Substitutions in a minibinder against a DUF2218 protein

The target was the DUF2218 domain-containing protein from Rhodobacterales.

Target sequence: MESRAVFRTEKASQYIASLCQHFGRKVPAKTDGATGRIEFPFGQCSLKADAGALELTVAADDRADLEKAAEVVGSHLERFAFRENPEITWHTAEAPTATR

Starting binder sequence: ENPILRRIRRLFRRFRPEIRRAIRRYRRNRRRRYRRFASPADALEELFREEGLSEEDIDEIILALEPFKMAAENEEDFELDDEEREYVEVLQ

The predicted pose of the binder on its target:
């Protein structure tokens, strides 16, 4: 399962570096400047700086872990980007929980 | 006021006595005892441990510090109170 968010910013590479450095204290994380990857126990996150935007993709085996990865990454990005007042919206292949 | 900044400021108010003591001790001993740490953040972590803070609380405080350090490196103005300016100054 995957979920994706896009955050428009001119500081995408800086946020990638900060996120990978922060999470890399506890989990495997790597960056080459324009891209990054973080390996959580419950999923993975890929980051990409592209055309004035920061693209985020989280992946996990089930919905609960996917939502956890999205919340963890999103909340940390919001703290690093507090000056830009970010609103991180995640989009998945299907709607979140719906009443059947 | 920025909602994220408000949350960060609540964290700083919760630990204000510990943070203030850590900053004072860091400044008093910076040139002699804390020069050997890789960064000011590492020194502050040790000071927070001496204050008795849990590793979870220390992680939260350090996470709140990193945005201020990043803002200082970009030299972009926004309104900081006097304590927040002390944070930025310590991290430099």
């Amino acid at each position: 399962m995957e979920s994706r968010a896009v955050f428009r910013t001119e500081k995408a590479s800086q946020y990638i570096a900060s996120l990978c450095q922060h999470f890399g204290r506890k989990v495997p994380a790597k960056t080459d400047g324009a891209t990054g990857r973080i390996e959580f126990p419950f999923g993975q996150c890929s980051l990409k700086a592209d055309a004035g935007a920061l693209e985020l993709t989280v992946a996990a085996d089930d919905r609960a872990d996917l939502e956890k990865a999205a919340e963890v990454v999103g909340s940390h990005l919001e703290r690093f980007a507090f000056r830009e007042n970010p609103e991180i919206t995640w989009h998945t292949a299907e709607a979140p929980t719906a009443t059947r | 006021e920025n909602p994220i900044l408000r949350r960060i400021r609540r964290l700083f108010r919760r630990f204000r006595p510990e943070i203030r003591r850590a900053i004072r001790r860091y400044r008093r001993n910076r040139r002699r005892r804390y020069r050997r740490f890789a960064s000011p953040a590492d020194a502050l972590e040790e000071l927070f441990r001496e204050e008795g803070l849990s590793e979870e609380d220390i992680d939260e405080i350090i996470l709140a510090l990193e945005p201020f350090k990043m803002a200082a490196e970009n030299e972009e103005d926004f309104e900081l109170d006097d304590e927040e300016r002390e944070y930025v100054e310590v991290l430099q």

All structures and effects on binding were predicted by computation, and none was measured.

In the first step, the binder took on D59→Y, and its predicted engagement with the target was enhanced. The starting design had no reliable bound model. With tyrosine at this site in helix 3, a complex emerged in which Y59 lay against the target's H22 and H76 and hydrogen-bonded to both. An aromatic ring tipped with a hydroxyl can offer histidines both packing and a polar partner, which may explain the gain. This variant became the parent sequence.

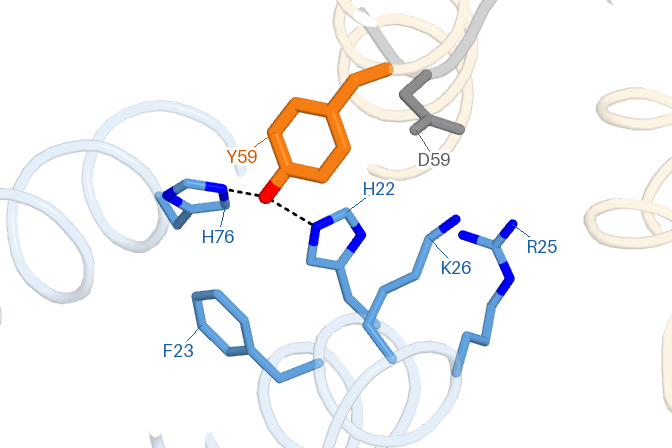
D59→Y near target H22, F23, R25, K26 and H76, with the old side chain in gray, the new one in orange and target residues in blue. These views use one predicted model apiece and draw its polar contacts as dashes; some don't hold up in repeat predictions, and the text doesn't count them.

Carrying E45→P + N74→R, the binder was predicted to attach far less firmly, and the pair was dropped. In the parent sequence, E45 in helix 2 formed salt bridges with target R25 and K26, while N74 in helix 3 hydrogen-bonded to target Q14. The variant could not be placed reliably. Proline removes the charge and tends to disrupt helices, so it was a plausible cause, although arginine may also have contributed.

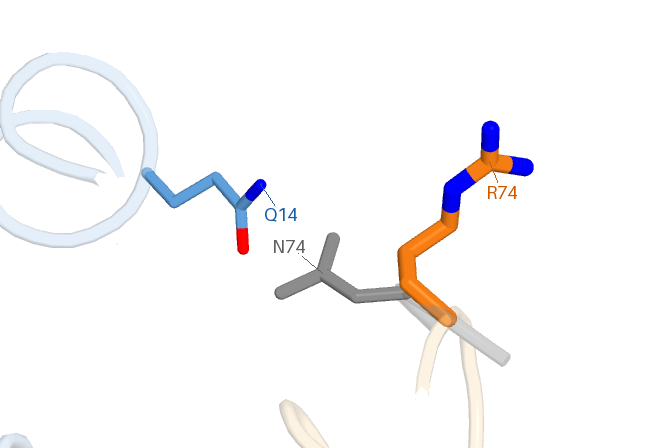
N74→R beside target Q14.

Swapped into the parent sequence, I4→D + R7→E severely impaired computed binding and was discarded. In helix 1, I4 had rested against target E78, R79 and F82, and R7 had sat near the like charge of R79. Reversing that charge might have seemed helpful, but no dependable complex formed. Putting aspartate between an acid and an aromatic ring may have outweighed any benefit.

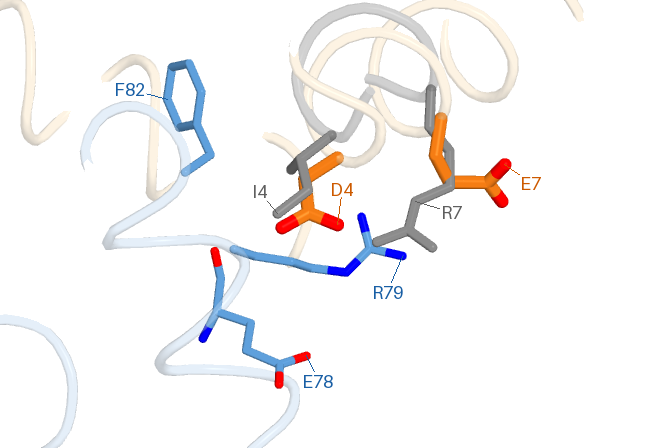
I4→D + R7→E near target E78, R79 and F82.

When the binder took on D42→K, its expected engagement fell sharply. D42 in helix 2 had made a salt bridge with target R25, and the lysine variant had no trustworthy bound position. Attraction had probably turned into repulsion beside an already positive patch. Aspartate was retained.

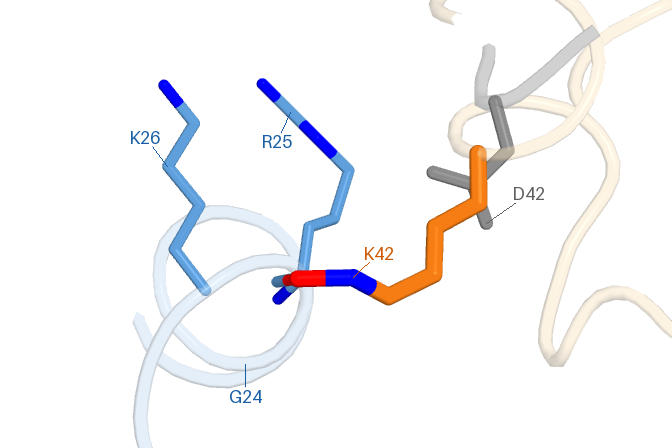
D42→K near target G24, R25 and K26.

With A41→E + Y59→D, the binder was modelled as attaching less firmly. In helix 2, E41 leaned on target R25, which alanine had only grazed, and D59 formed a salt bridge with target K26. However, the tyrosine's contacts with target H22 and H76 disappeared, as did a hydrogen bond from binder E66 to H22. The new contacts apparently did not make up for those losses, and the parent sequence stood.

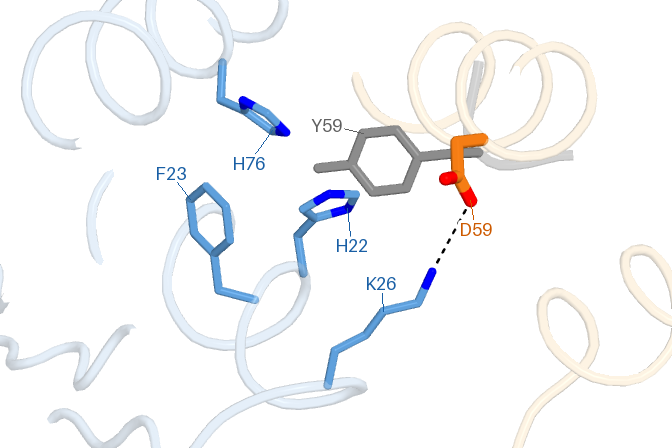
Y59→D near target H22, F23, K26 and H76.

Introduced into the parent sequence, E66→L weakened predicted binding and was not kept. E66 in helix 3 had packed against target H22 and F80 while hydrogen-bonding to H22. Leucine preserved the packing but could not make that bond, suggesting that the polar tip of glutamate mattered here.

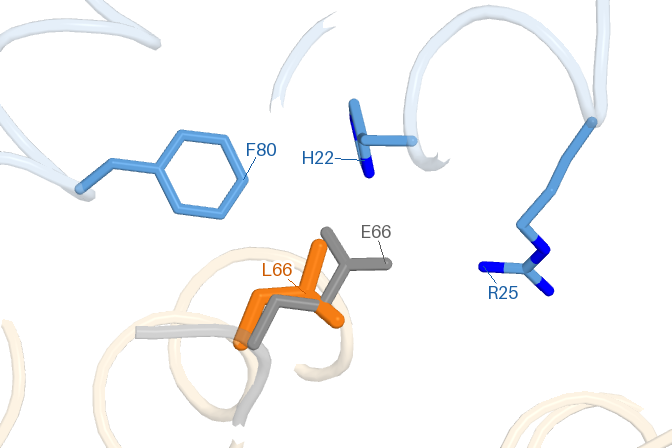
E66→L near target H22, R25 and F80.

Once the binder took on A41→Q + E45→Q + E66→A, its computed engagement was greatly impaired, with no credible complex remaining. Glutamine at 45 lacked the charge that had paired with target R25 and K26, and alanine at 66 lacked the reach and polarity that had engaged target H22 and F80. Their effects could not be separated from that of enlarging A41 beside R25. All three were set aside.

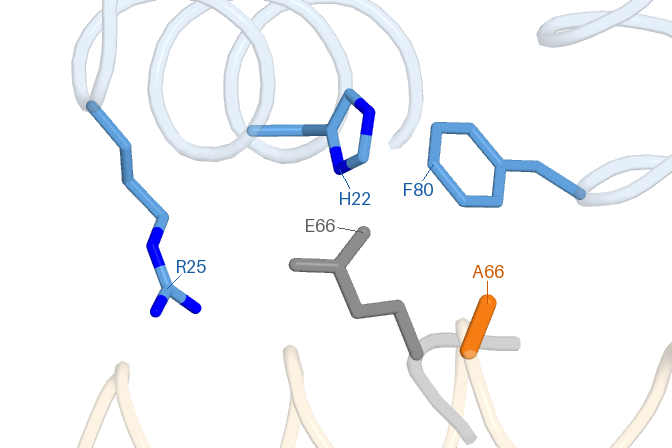
E66→A near target H22, R25 and F80.

Carrying A41→I, the binder was expected to attach with about equal firmness. Isoleucine made fuller contact with target R25 than alanine had. Elsewhere, binder N2 lost a hydrogen bond to target N85, binder L63 left target H22, and binder F78 left target F82. The gain and losses may have cancelled, and the parent sequence kept alanine.

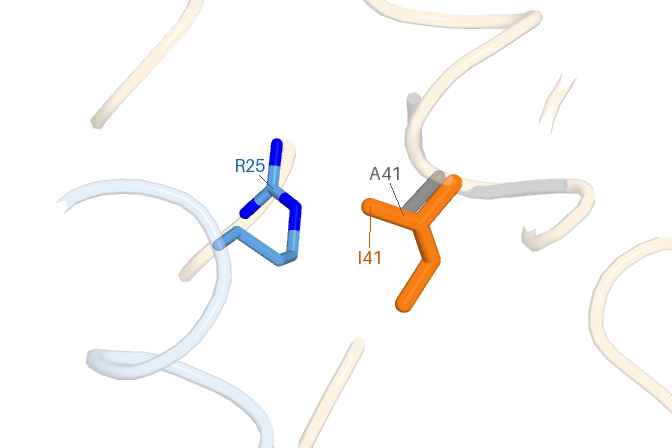
A41→I beside target R25.

Placed in the parent sequence, E45→S impaired predicted binding and left the bound arrangement uncertain. Serine is too short and has no charge to reproduce the salt bridges to target R25 and K26. As a lone substitution, it gave more direct evidence than the earlier combinations that this glutamate helped hold the binder in place. E45 stayed.

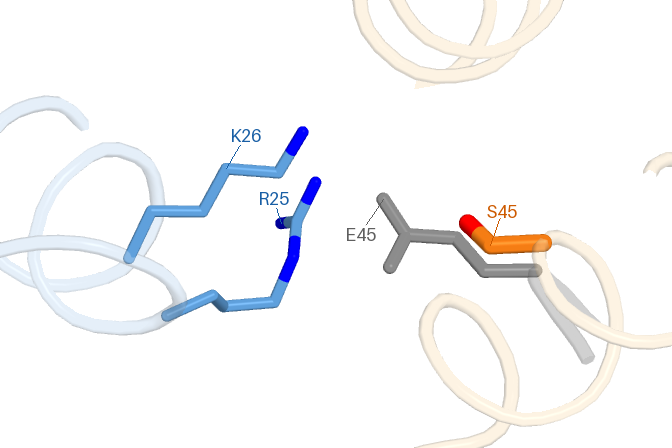
E45→S near target R25 and K26.

When the binder took on D42→M + L63→F, its modelled engagement was reduced. Methionine gave up the salt bridge to target R25 and found no stable partner. In helix 3, F63 touched the same target residues as leucine had, H22, H76, R79 and F80, while binder N2 lost its hydrogen bond to target N85. The missing salt bridge was a likely cost, though a poorer fit of the ring could not be excluded. Neither substitution was kept.

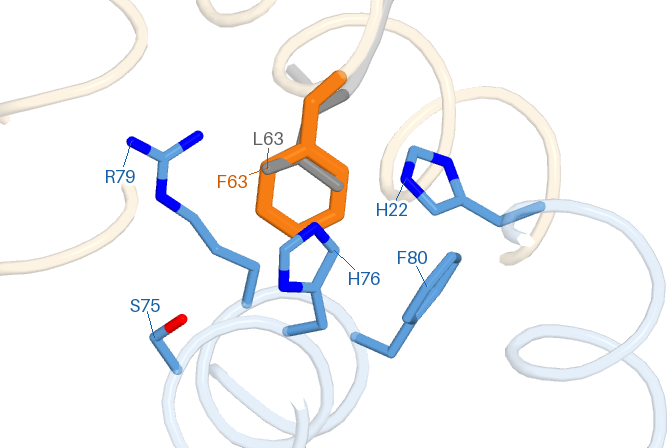
L63→F near target H22, S75, H76, R79 and F80.

Bearing E45→H + Y59→N, the binder was predicted to attach much less firmly and could not be positioned with confidence. Histidine could not supply the negative charge facing target R25 and K26, and asparagine lacked the ring that had covered target H22 and H76. Either loss could have contributed, and the parent sequence was unchanged.

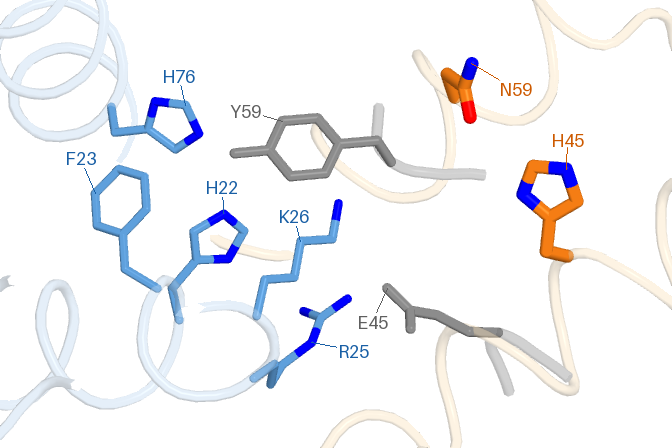
E45→H + Y59→N near target H22, F23, R25, K26 and H76.

Swapped into the parent sequence, Y59→D + P67→V + V88→I greatly boosted predicted binding. D59 made no lasting target contact, and neither did position 88 in helix 4, before or after. In helix 3, V67 lay against target R79, F80 and F82, as proline had. Further along, binder A71 gained contact with F82, and binder E75 packed against target R83 and formed a salt bridge with it. Binder N2 and N74 lost their hydrogen bonds to target N85 and Q14, and binder I4 left target E78.

Replacing proline restores a backbone hydrogen-bond donor, which may have let helix 3 settle better on the target, but no variant tested this alone. All three substitutions entered the parent sequence, so tyrosine at 59 had proved dispensable in this setting.

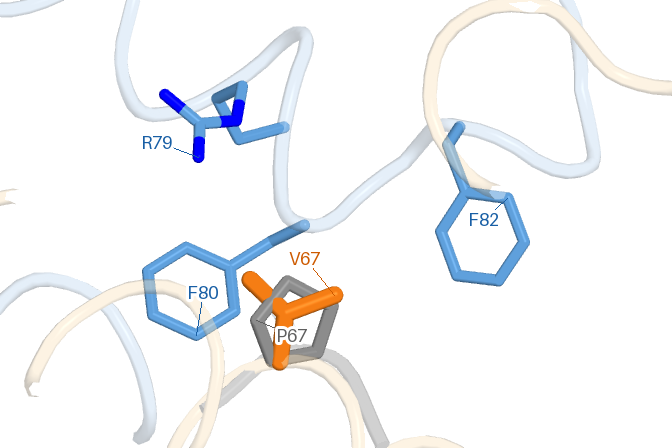
P67→V near target R79, F80 and F82.

When the binder took on K69→L + M70→F, both in helix 3, its computed engagement was enhanced. Position 69 had no persistent target contact with either side chain. F70 met target Q14, Y15 and F80, as methionine had, while the salt bridge from binder E75 to target R83 was lost. A ring may have fitted better between the two aromatic residues, or leucine may have steadied the helix, but the contacts did not settle the question. Both were carried forward.

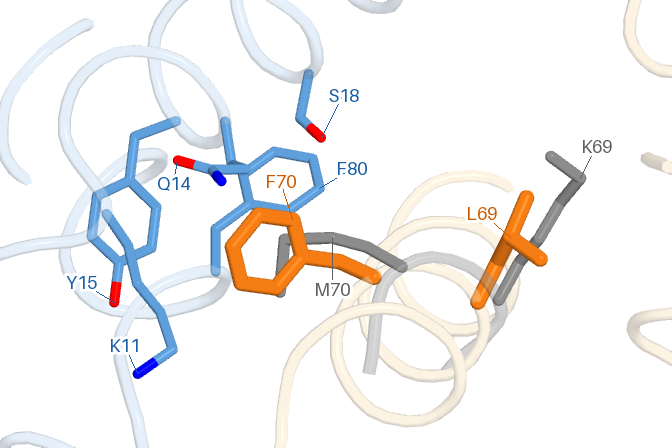
K69→L + M70→F near target K11, Q14, Y15, S18 and F80.

Carrying E66→R + V67→L + F70→Y, the binder was expected to attach far less firmly, and no reliable complex was found. Arginine replaced the acid bonded to target H22, leucine added bulk against target R79, F80 and F82, and tyrosine added a hydroxyl at the site facing target Q14, Y15 and F80. Any of these could have disturbed the seating of helix 3. The set was discarded.

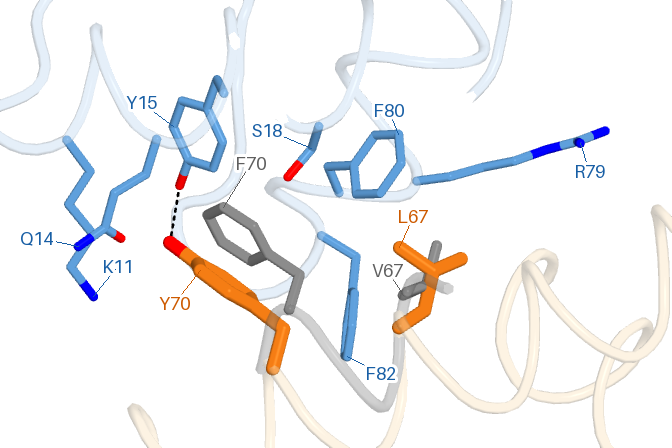
V67→L + F70→Y near target K11, Q14, Y15, S18, R79, F80 and F82.

Put into the parent sequence, L63→P + V67→I strongly impaired modelled binding and was not adopted. L63 had spanned target H22, H76, R79 and F80, whereas proline only brushed H22. I67 kept valine's partners and binder F70 gained contact with target S18, but binder E60 lost its salt bridge to R79 and binder R7 moved away from that residue. Lost packing and a distorted helix at the proline seemed the likeliest explanation, although isoleucine was not tested separately.

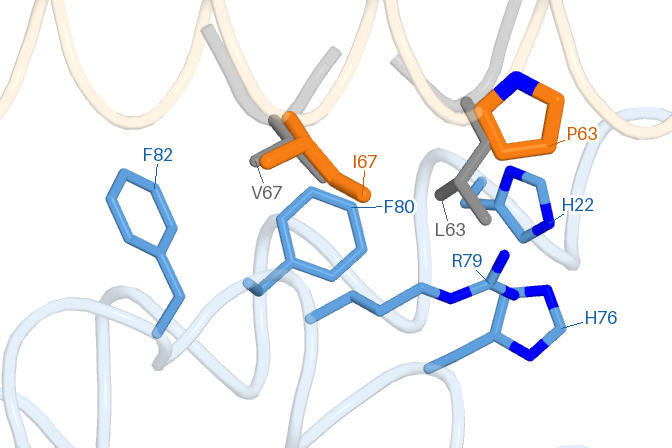
L63→P + V67→I near target H22, H76, R79, F80 and F82.

After the binder took on I4→V, its predicted engagement was roughly preserved. The shorter side chain no longer reached target R79 but still rested on target F82, suggesting that the hydrophobic contact with the ring was the more useful of the two. With no clear gain, the parent sequence kept isoleucine.

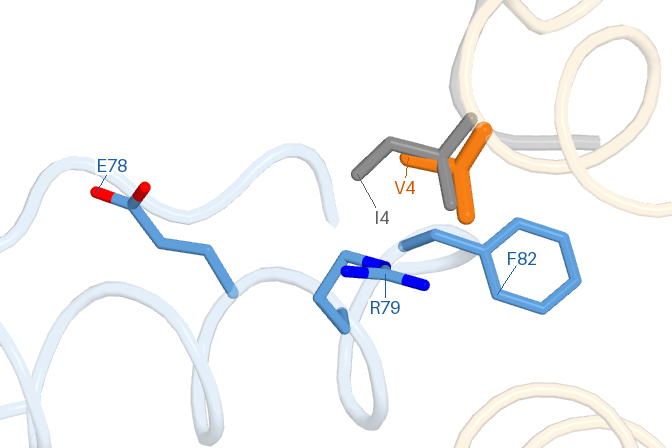
I4→V near target E78, R79 and F82.

With I4→R + V67→W, the binder was computed to attach much less firmly. R4 touched target R79, a like charge, and lost target F82, while binder R7 moved away from R79. W67 kept contact with target R79, F80 and F82 and added a hydrogen bond to the backbone of R79. That bond apparently could not offset the charge at 4, the bulk at 67, or both. The pair was dropped.

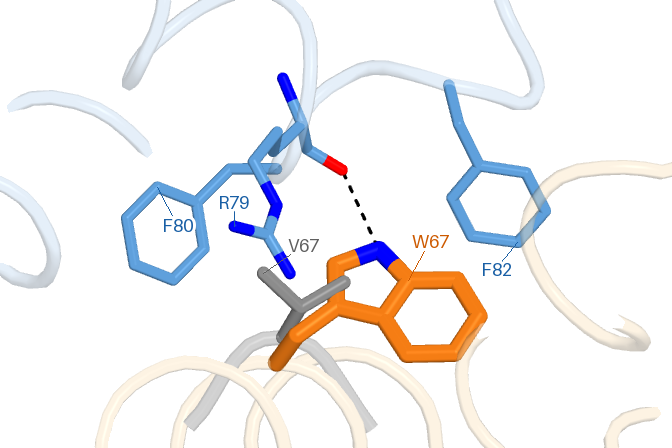
V67→W near target R79, F80 and F82.

The best design overall carried P67→V + K69→L + M70→F + V88→I, with position 59 back at its original aspartate. Its predicted binding was far better than that of the start, and its interface was modelled with confidence.

Final binder sequence: ENPILRRIRRLFRRFRPEIRRAIRRYRRNRRRRYRRFASPADALEELFREEGLSEEDIDEIILALEVFLFAAENEEDFELDDEEREYIEVLQ

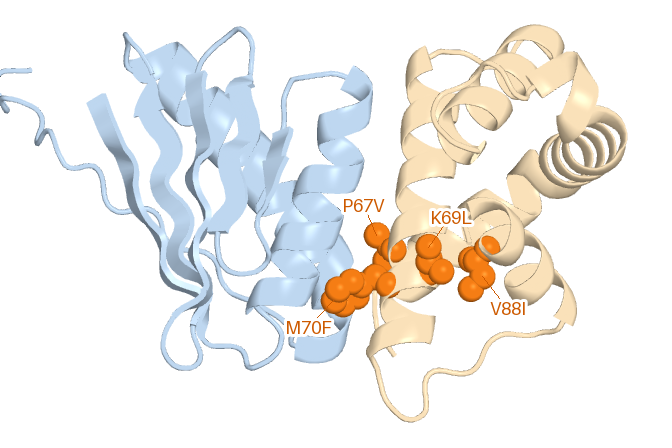
The whole final complex, with the target in pale blue, the binder in pale orange and the side chains that differ from the start as orange spheres.

For this target, the predictions favored an unbroken helix 3 laying hydrophobic side chains on a largely aromatic surface. Binder L63 covered target H22, H76, R79 and F80, V67 met R79, F80 and F82, and F70 met Q14, Y15 and F80. Proline at 63 and larger residues at 67 appeared only in poorer variants, though always alongside other substitutions. Target F82 was also flanked by binder N2, A71, F78 and I4, where a branched aliphatic side chain sufficed and both charged replacements came in poorer variants.

Around this core, the predictions favored acids. Binder D42 and E45 paired with the target's R25 and K26 patch, and E66 hydrogen-bonded to target H22, with single substitutions supporting all three. Binder E60 and E75 formed further salt bridges with target R79 and K11, although neither was varied. Extra bulk at 41 brought no predicted benefit, and tyrosine at 59 helped early but was not required. The clearest things to avoid were a positive charge at 42 and the loss of glutamate at 45 or 66.